The target is a ChsH2 rubredoxin-like zinc ribbon domain-containing protein from an unclassified Novosphingobium, and the sequence used here may be just one domain of it.

Target sequence: MSLTLQCCRICGAVQYPFRDVCRACLSDDLEMRVTRVTGTVVSEAVIHRSLDTAVLSEGPLRLGAVASPLGIRVLALLAPGAGAGMSVELSPCAKSPGAIIAHPAQQA

The binder is a helical miniprotein of 74 residues, which starts as: HRSKREIYLEMRDRFESIVERARREGLSEEEIREELRQIERDFKDHMGPEWLFLLEVAIANPGAIEEVYRVMFQ

Predicted complex (target, then binder):
Amino acid sequence: MSLTLQCCRICGAVQYPFRDVCRACLSDDLEMRVTRVTGTVVSEAVIHRSLDTAVLSEGPLRLGAVASPLGIRVLALLAPGAGAGMSVELSPCAKSPGAIIAHPAQQA
Amino acid sequence: HRSKREIYLEMRDRFESIVERARREGLSEEEIREELRQIERDFKDHMGPEWLFLLEVAIANPGAIEEVYRVMFQ
């Protein structure tokens, strides 16, 4: 399970989501990199249904902020069994374009 | 006329302003939501689905705007 990330060819910063420029140095010299992304859930929240966010209508949704050793922080949906303090692996969420999902990491 | 860099920085600055004013307790959740919707309208042609998802998360949960800001811009 892999994500597509951007990596700045000038300063080496890794970023997700995609941006037109590097988050660190503002260069537009970015390359795509497909890689396995793991991290630790550092916070979680539950989002309830909202009239203004009907596209998120499969609520309530569990979301977590995930800090990765790659130096990025992402916001991901939390699969069953994933929660704060846990190691997770990130993958694209097939049901929600633009979203990623965090699954509990397999013990190595 | 605006470069990709200028658009990115403008979007960042607008979002940061919302976070700062919300932290000072000068904005209600409805005010935060409306300002985020204005950002969406103003910048949607420059956003992919990943950005739109994150913005919709903030609109659905205004209490998370600081975390969303960090994810989007840091």

The site on the target combines loops and strands. The loops supply the stretch from Y16 to L26 and the turn around G98, while the strands supply I47, L63, R73 and L75. All structures and effects on binding here are computed, not measured. Each mutant carries one or more swaps in the binder and is compared with the working design, the best one so far.

Q: How would you rate L to F at position 54 with V to L at position 57: positive, negative or null for affinity?

A: Negative, by prediction. Both positions lie in helix 3. L54 rests on target P17 and L75, and phenylalanine adds target Y16. V57 touches target I47 and L63, whereas leucine trades I47 for L75. Binder W51 also loses its hydrogen bond to the backbone of target F18. Enlarging both side chains may disturb how the helix sits, and the starting sequence remains the working design.

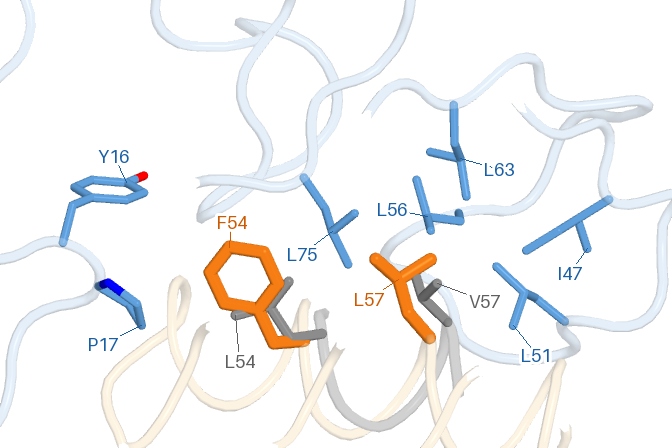
V to L at position 57 and L to F at position 54, with old side chains in gray, new ones in orange and target residues, including P17, I47, L63 and L75, in blue. Here and below, any dashes link polar atoms that lie close in one sampled model; some don't hold up in repeat predictions, and the text doesn't count them.

Q: If V to W at position 71, M to A at position 72 and Q to L at position 74 were made, would binding suffer?

A: Yes, it is predicted to suffer. At the end of helix 4, positions 71 and 72 keep their backbone hydrogen bonds to target R19. Tryptophan stays on target L75 but leaves V74 for A65 and R73. The binder's last residue loses its backbone bond to target R23, and binder P49 picks up target G98. No single swap can be blamed, and none is kept.

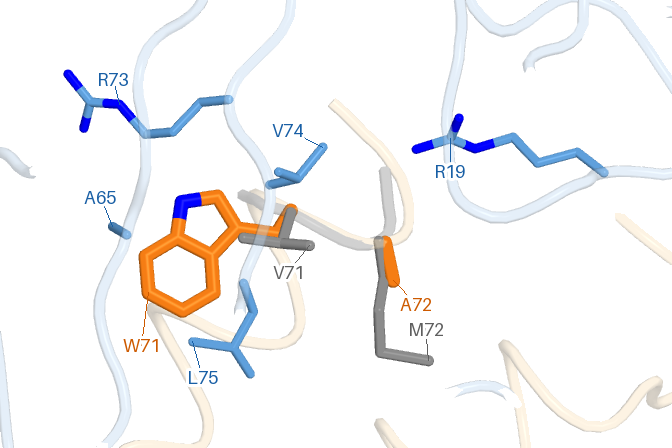
V to W at position 71 and M to A at position 72, near target R19, A65, R73, V74 and L75.

Q: Does the binder bind better with R to H at position 37 and L to V at position 54?

A: No, the prediction is about the same. Position 37, in helix 2, has no lasting contact either way. The shorter valine keeps target P17 but no longer reaches L75, and binder W51 again loses its hydrogen bond. Neither contact seems essential, but the working design stays as it is.

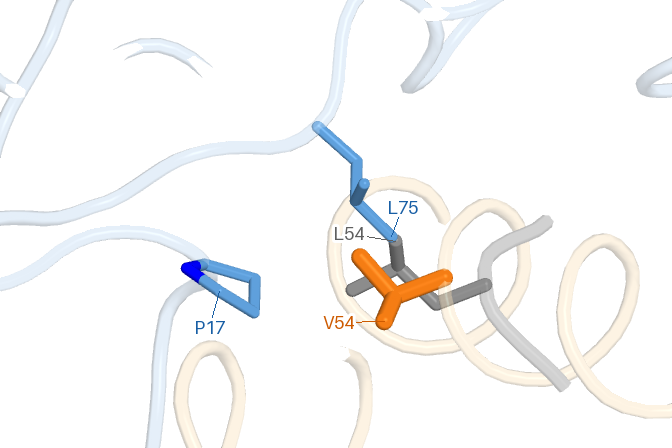
L to V at position 54, beside target P17 and L75.

Q: Are F to I at position 53 and E to Y at position 67 together positive, negative or null for affinity?

A: Most likely negative, as computed. F53, in helix 3, lies against target G98 and A99, and isoleucine keeps only G98. E67, in helix 4, forms a salt bridge with target R73, which uncharged tyrosine gives up for contact with target S43. Either loss could explain the result, and both swaps are dropped.

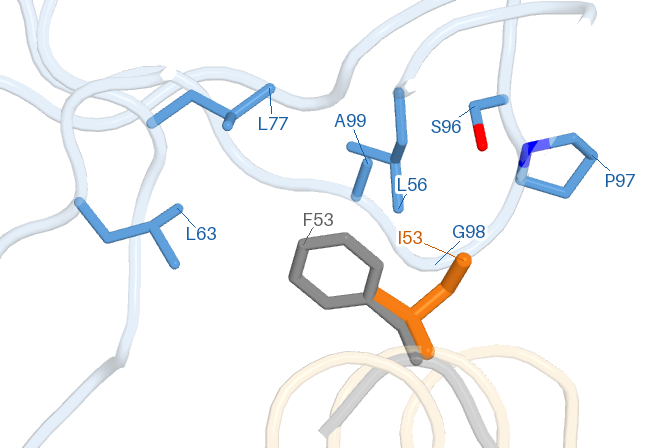
F to I at position 53, with target L63, L77, G98 and A99.

Q: Would binding suffer from Q to I at position 74 alone?

A: No, it is expected to hold steady. This terminal residue bonds to target R23 through its backbone, which isoleucine does just as glutamine does. The side chain appears to matter little, and Q74 stays.

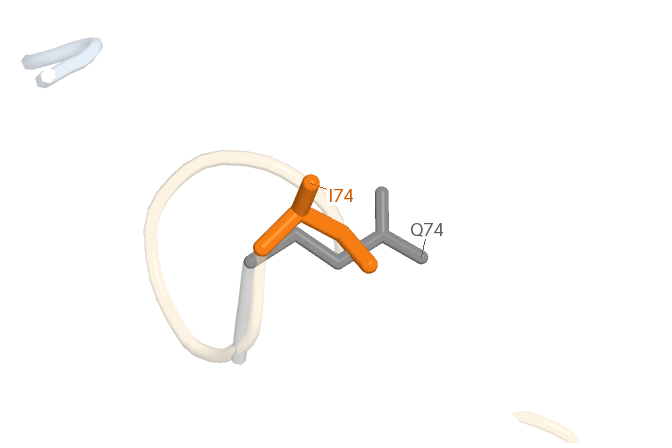
Q to I at position 74, with no target residue close enough to be drawn.

Q: Is binding better with E to K at position 50 and V to M at position 71?

A: No, it is predicted to be far worse. In the working design, E50 in helix 3 sits against target Y16, P17 and G98, and V71 against target V74 and L75. The mutant cannot be placed reliably on the target, so there are no new contacts to interpret. Reversing a charge near an arginine-bearing site is a plausible cause, but the methionine may contribute. Both are discarded.

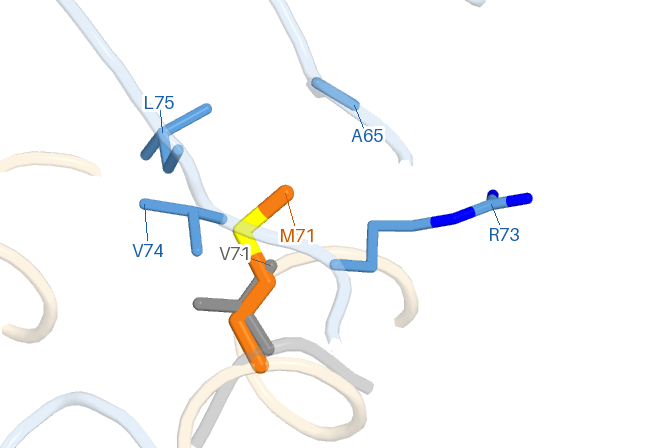
V to M at position 71, with target A65, R73, V74 and L75.

Q: How would you rate F to W at position 53 with A to L at position 64?

A: Positive for predicted affinity. Tryptophan keeps target G98 and A99 and extends to L63, L75 and L77, a nonpolar patch well suited to a broad ring. Leucine, in helix 4, only grazes target A45, I47 and L63, where alanine had no regular contact. Binder E56, A60 and E67 gain contacts too, while V57 loosens from target L63. The tryptophan is the likelier contributor, though it is not tested alone. This mutant becomes the working design.

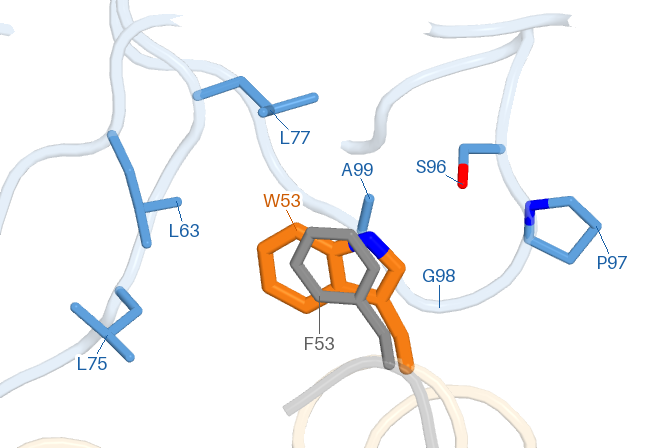
F to W at position 53, among target L63, L75, L77, G98 and A99.

Q: If L to M at position 9, E to F at position 56 and M to W at position 72 were made, would binding suffer?

A: Yes, the modelled binding weakens. Methionine in helix 1 hardly reaches target L26, which leucine rested on, and phenylalanine in helix 3 loses the glutamate's contact with target L51. W72 moves onto target P17 and R19 while binder W51 loses its packing against those same residues, suggesting that the rings compete for space. The swaps are set aside.

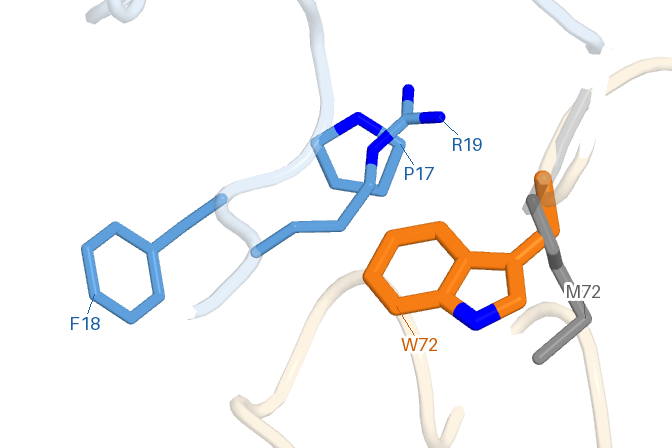
M to W at position 72, next to target P17, F18 and R19.

Q: Does the binder do better with H to Y at position 46 and W to Y at position 51?

A: No, computed binding is about the same. Loop position 46 only brushes target D20 with either side chain. Y51 covers target P17 and R19 as tryptophan did, without the hydrogen bond to the backbone of target F18. Aromatic packing may matter more here than that bond. The working design is unchanged.

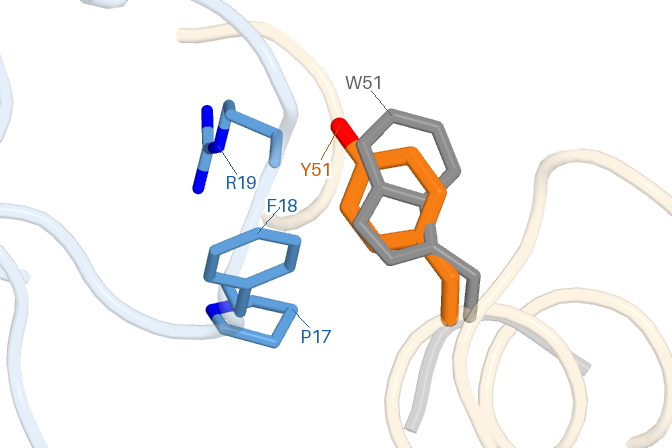
W to Y at position 51, against target P17, F18 and R19.

Q: Would you call Y to F at position 8 with E to N at position 56 positive, negative or null?

A: Null, according to the prediction. Phenylalanine in helix 1 keeps the tyrosine's contacts with target R19, V21 and L26, and asparagine still meets target L51. The hydroxyl at 8 and the charge at 56 both look dispensable, but neither swap is carried forward.

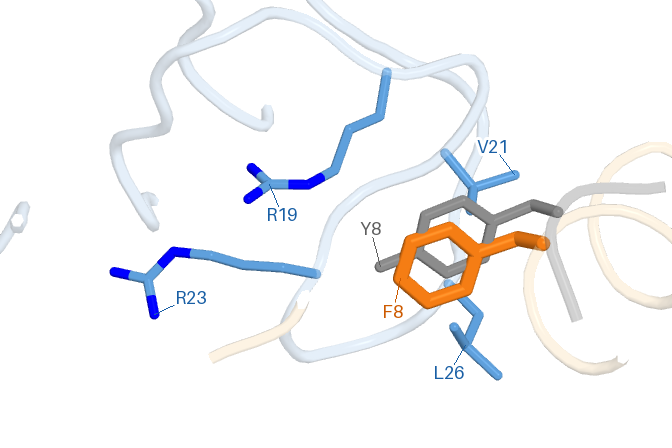
Y to F at position 8, with target R19, V21, R23 and L26.

Q: Would binding suffer with E to R at position 56, I to P at position 59 and V to Y at position 71?

A: No, it is predicted to hold steady. Arginine leaves target L51 and just skims D52, A54 and V55, while position 59 in helix 3 stays off the interface. Tyrosine adds target Y16, P17 and R73 to the valine's contacts, and binder E29 gains hydrogen bonds to target S50 and the L51 backbone. However, binder W51 and L54 both lose target P17. Gains and losses may cancel, and the mutant is not adopted.

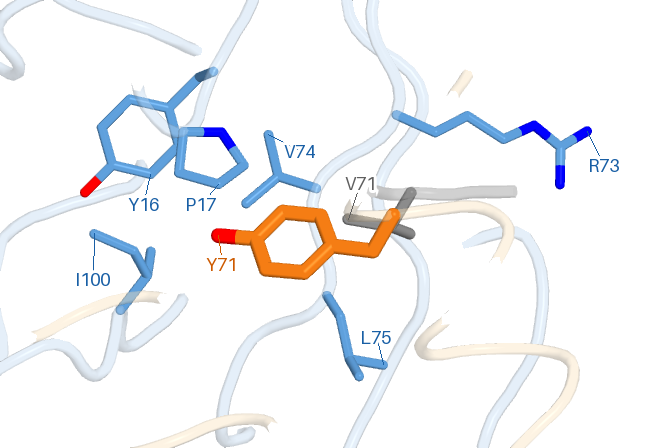
V to Y at position 71, near target Y16, P17, R73, V74 and L75.

Q: Is the target bound better with P to Y at position 49, V to M at position 57 and I to N at position 59?

A: No, about equally, as modelled. In helix 3, tyrosine settles on target P97, which proline only brushed, and methionine reaches target I47 and L63, where valine now only grazes L63. Position 59 still has no stable contact. Binder A60, N61 and L64 gain contacts around target V46 and I47, but binder E56 loses target L51 and E67 loses target L75. This looks like another even trade, and the working design stands.

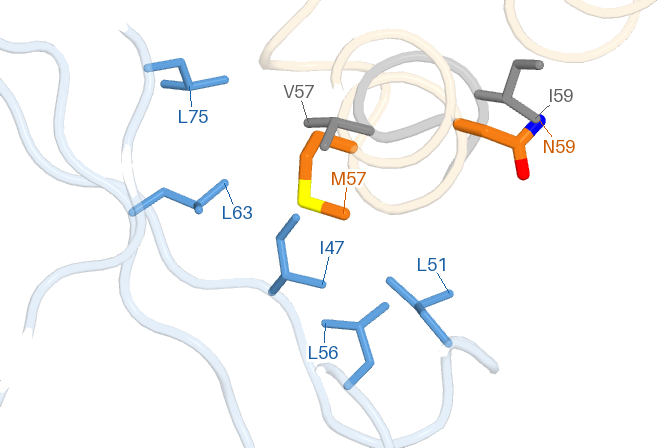
V to M at position 57 and I to N at position 59, with target I47, L51, L56, L63 and L75.

Q: How would you rate E to V at position 67, V to L at position 71 and Q to D at position 74?

A: Negative for expected affinity. V67 loses both the salt bridge to target R73 and the packing on target L75. L71 keeps the valine's contacts and adds target R73, while D74 loses the backbone bond to target R23. Both mutants lacking E67 fare worse, which points toward the salt bridge, although each has other swaps. These three are dropped.

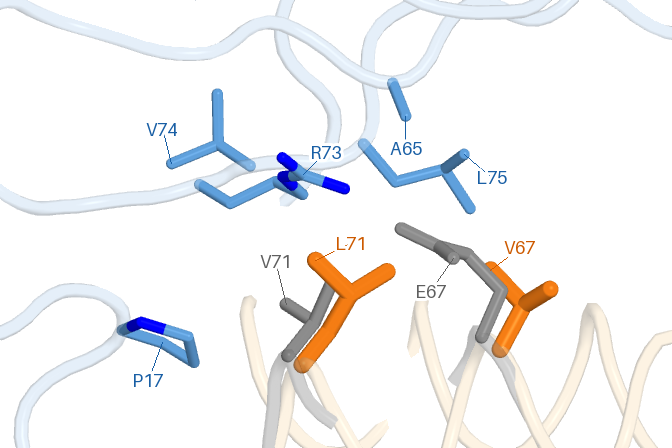
V to L at position 71 and E to V at position 67, near target A65, R73, V74 and L75.

Q: If N to K at position 61 were made, would binding suffer?

A: No, it is actually predicted to improve. In the loop between helices 3 and 4, asparagine touches target I47. Lysine keeps that contact, adds target A45 and hydrogen-bonds to the backbone of target V46. Its long chain can lie along the strand and still offer a donor, which probably explains the gain. Binder W53 and E56 also reach target L56, as E56 and A60 leave target L51. The credit belongs to this lone swap, which joins the working design.

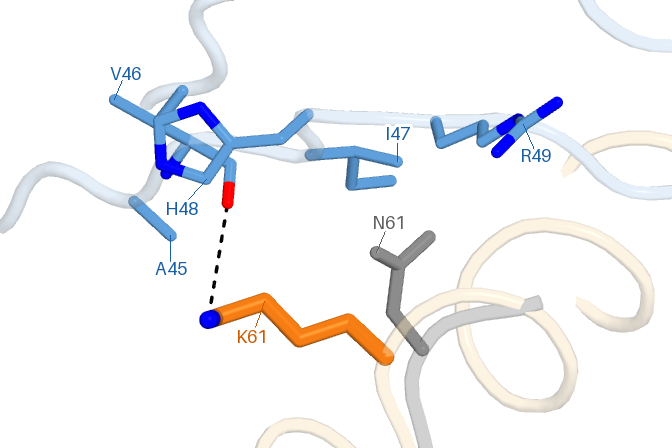
N to K at position 61, alongside target A45, V46 and I47.

Q: Does the binder bind better with K to N at position 4 and W to L at position 53?

A: No, worse by prediction. Asparagine in helix 1 touches target D20 as lysine did, though without the complementary charge. Leucine keeps only target A99, giving up the tryptophan's reach across V55, L56, L63, L75, L77 and G98. Binder R33 also comes near the like-charged target R49. The lost ring is the most evident suspect, and K4 and W53 both stay.

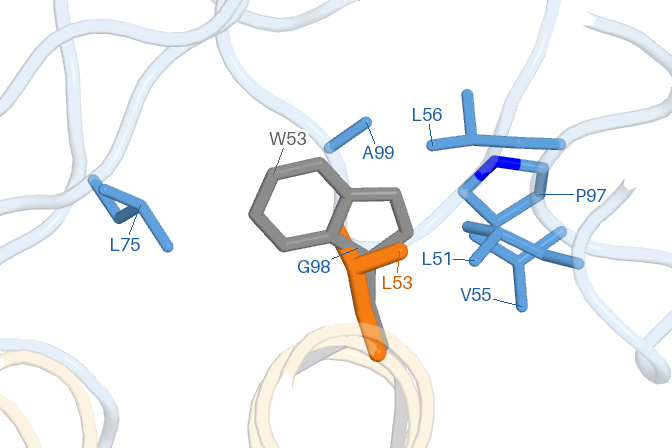
W to L at position 53, with target V55, L56, L75, G98 and A99.

Q: Are K to P at position 44, H to Q at position 46 and V to N at position 71 positive, negative or null?

A: Most likely positive, in the computed result. The first two lie in a loop, where position 44 stays clear of the target and Q46 only grazes target D20. N71 keeps the backbone bond to target R19 and the contact with V74, and replaces packing on target L75 with hydrogen bonds to the backbones of Y16 and L75. A small amide may suit these backbone groups better than the bulkier residues tried here, although the loop swaps could also help. All three enter the working design.

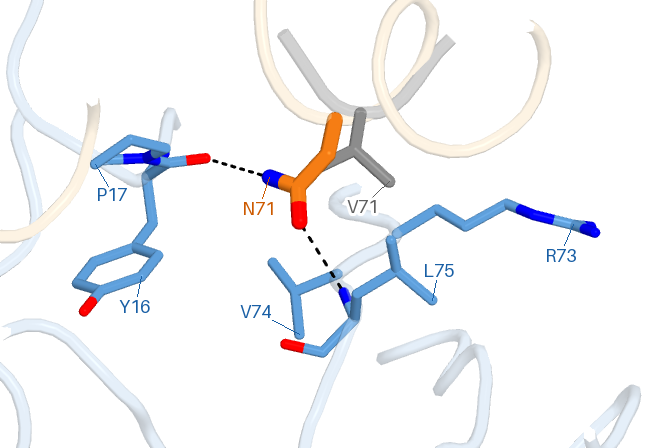
V to N at position 71, with target Y16, P17, R73, V74 and L75.

Q: Would binding suffer with E to R at position 40 and M to L at position 72?

A: No, the modelled binding improves. Position 40, in helix 2, has no persistent contact before or after. Leucine keeps the backbone bond to target R19 and adds packing on target P17, and binder E56 regains target L56. Unlike tryptophan, leucine seems to fit without displacing binder W51, though an indirect effect of R40 cannot be excluded. Both swaps are kept.

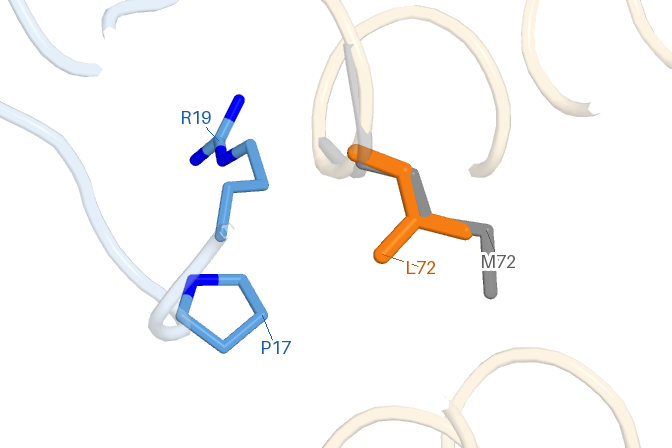
M to L at position 72, beside target P17 and R19.

That mutant is the best design overall and is predicted to bind far better than the start, with a confidently modelled interface. It carries R40, P44, Q46, W53, K61, L64, N71 and L72.

Final sequence: HRSKREIYLEMRDRFESIVERARREGLSEEEIREELRQIRRDFPDQMGPEWLWLLEVAIAKPGLIEEVYRNLFQ

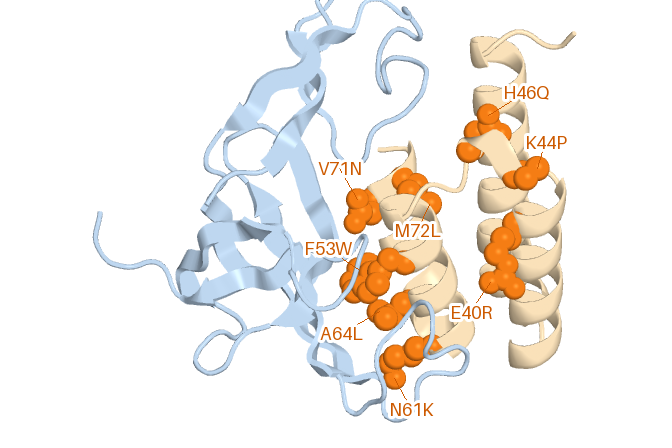
The whole final complex, with the target in pale blue, the binder in pale orange and the side chains that differ from the start as orange spheres.

For this target, the predictions favor a broad aromatic ring at binder position 53, spread over the patch around target L63, L75 and L77, with nonpolar support from positions 54, 57 and 64. They favor aromatic residues at 8 and 51 against the target loop bearing R19, and leucine at 72 against target P17. Among polar residues, they favor lysine at 61 and asparagine at 71 to bond with the target's backbone, and glutamate at 67 to pair with target R73. Lysine at 61 is the only gain shown by a single swap.

The predictions argue against shrinking position 53, removing the acid at 67, enlarging 54 and 57 together, or crowding W51 with a large ring at 72, although all of these come from combined swaps. Above all, they argue against pairing lysine at 50 with methionine at 71.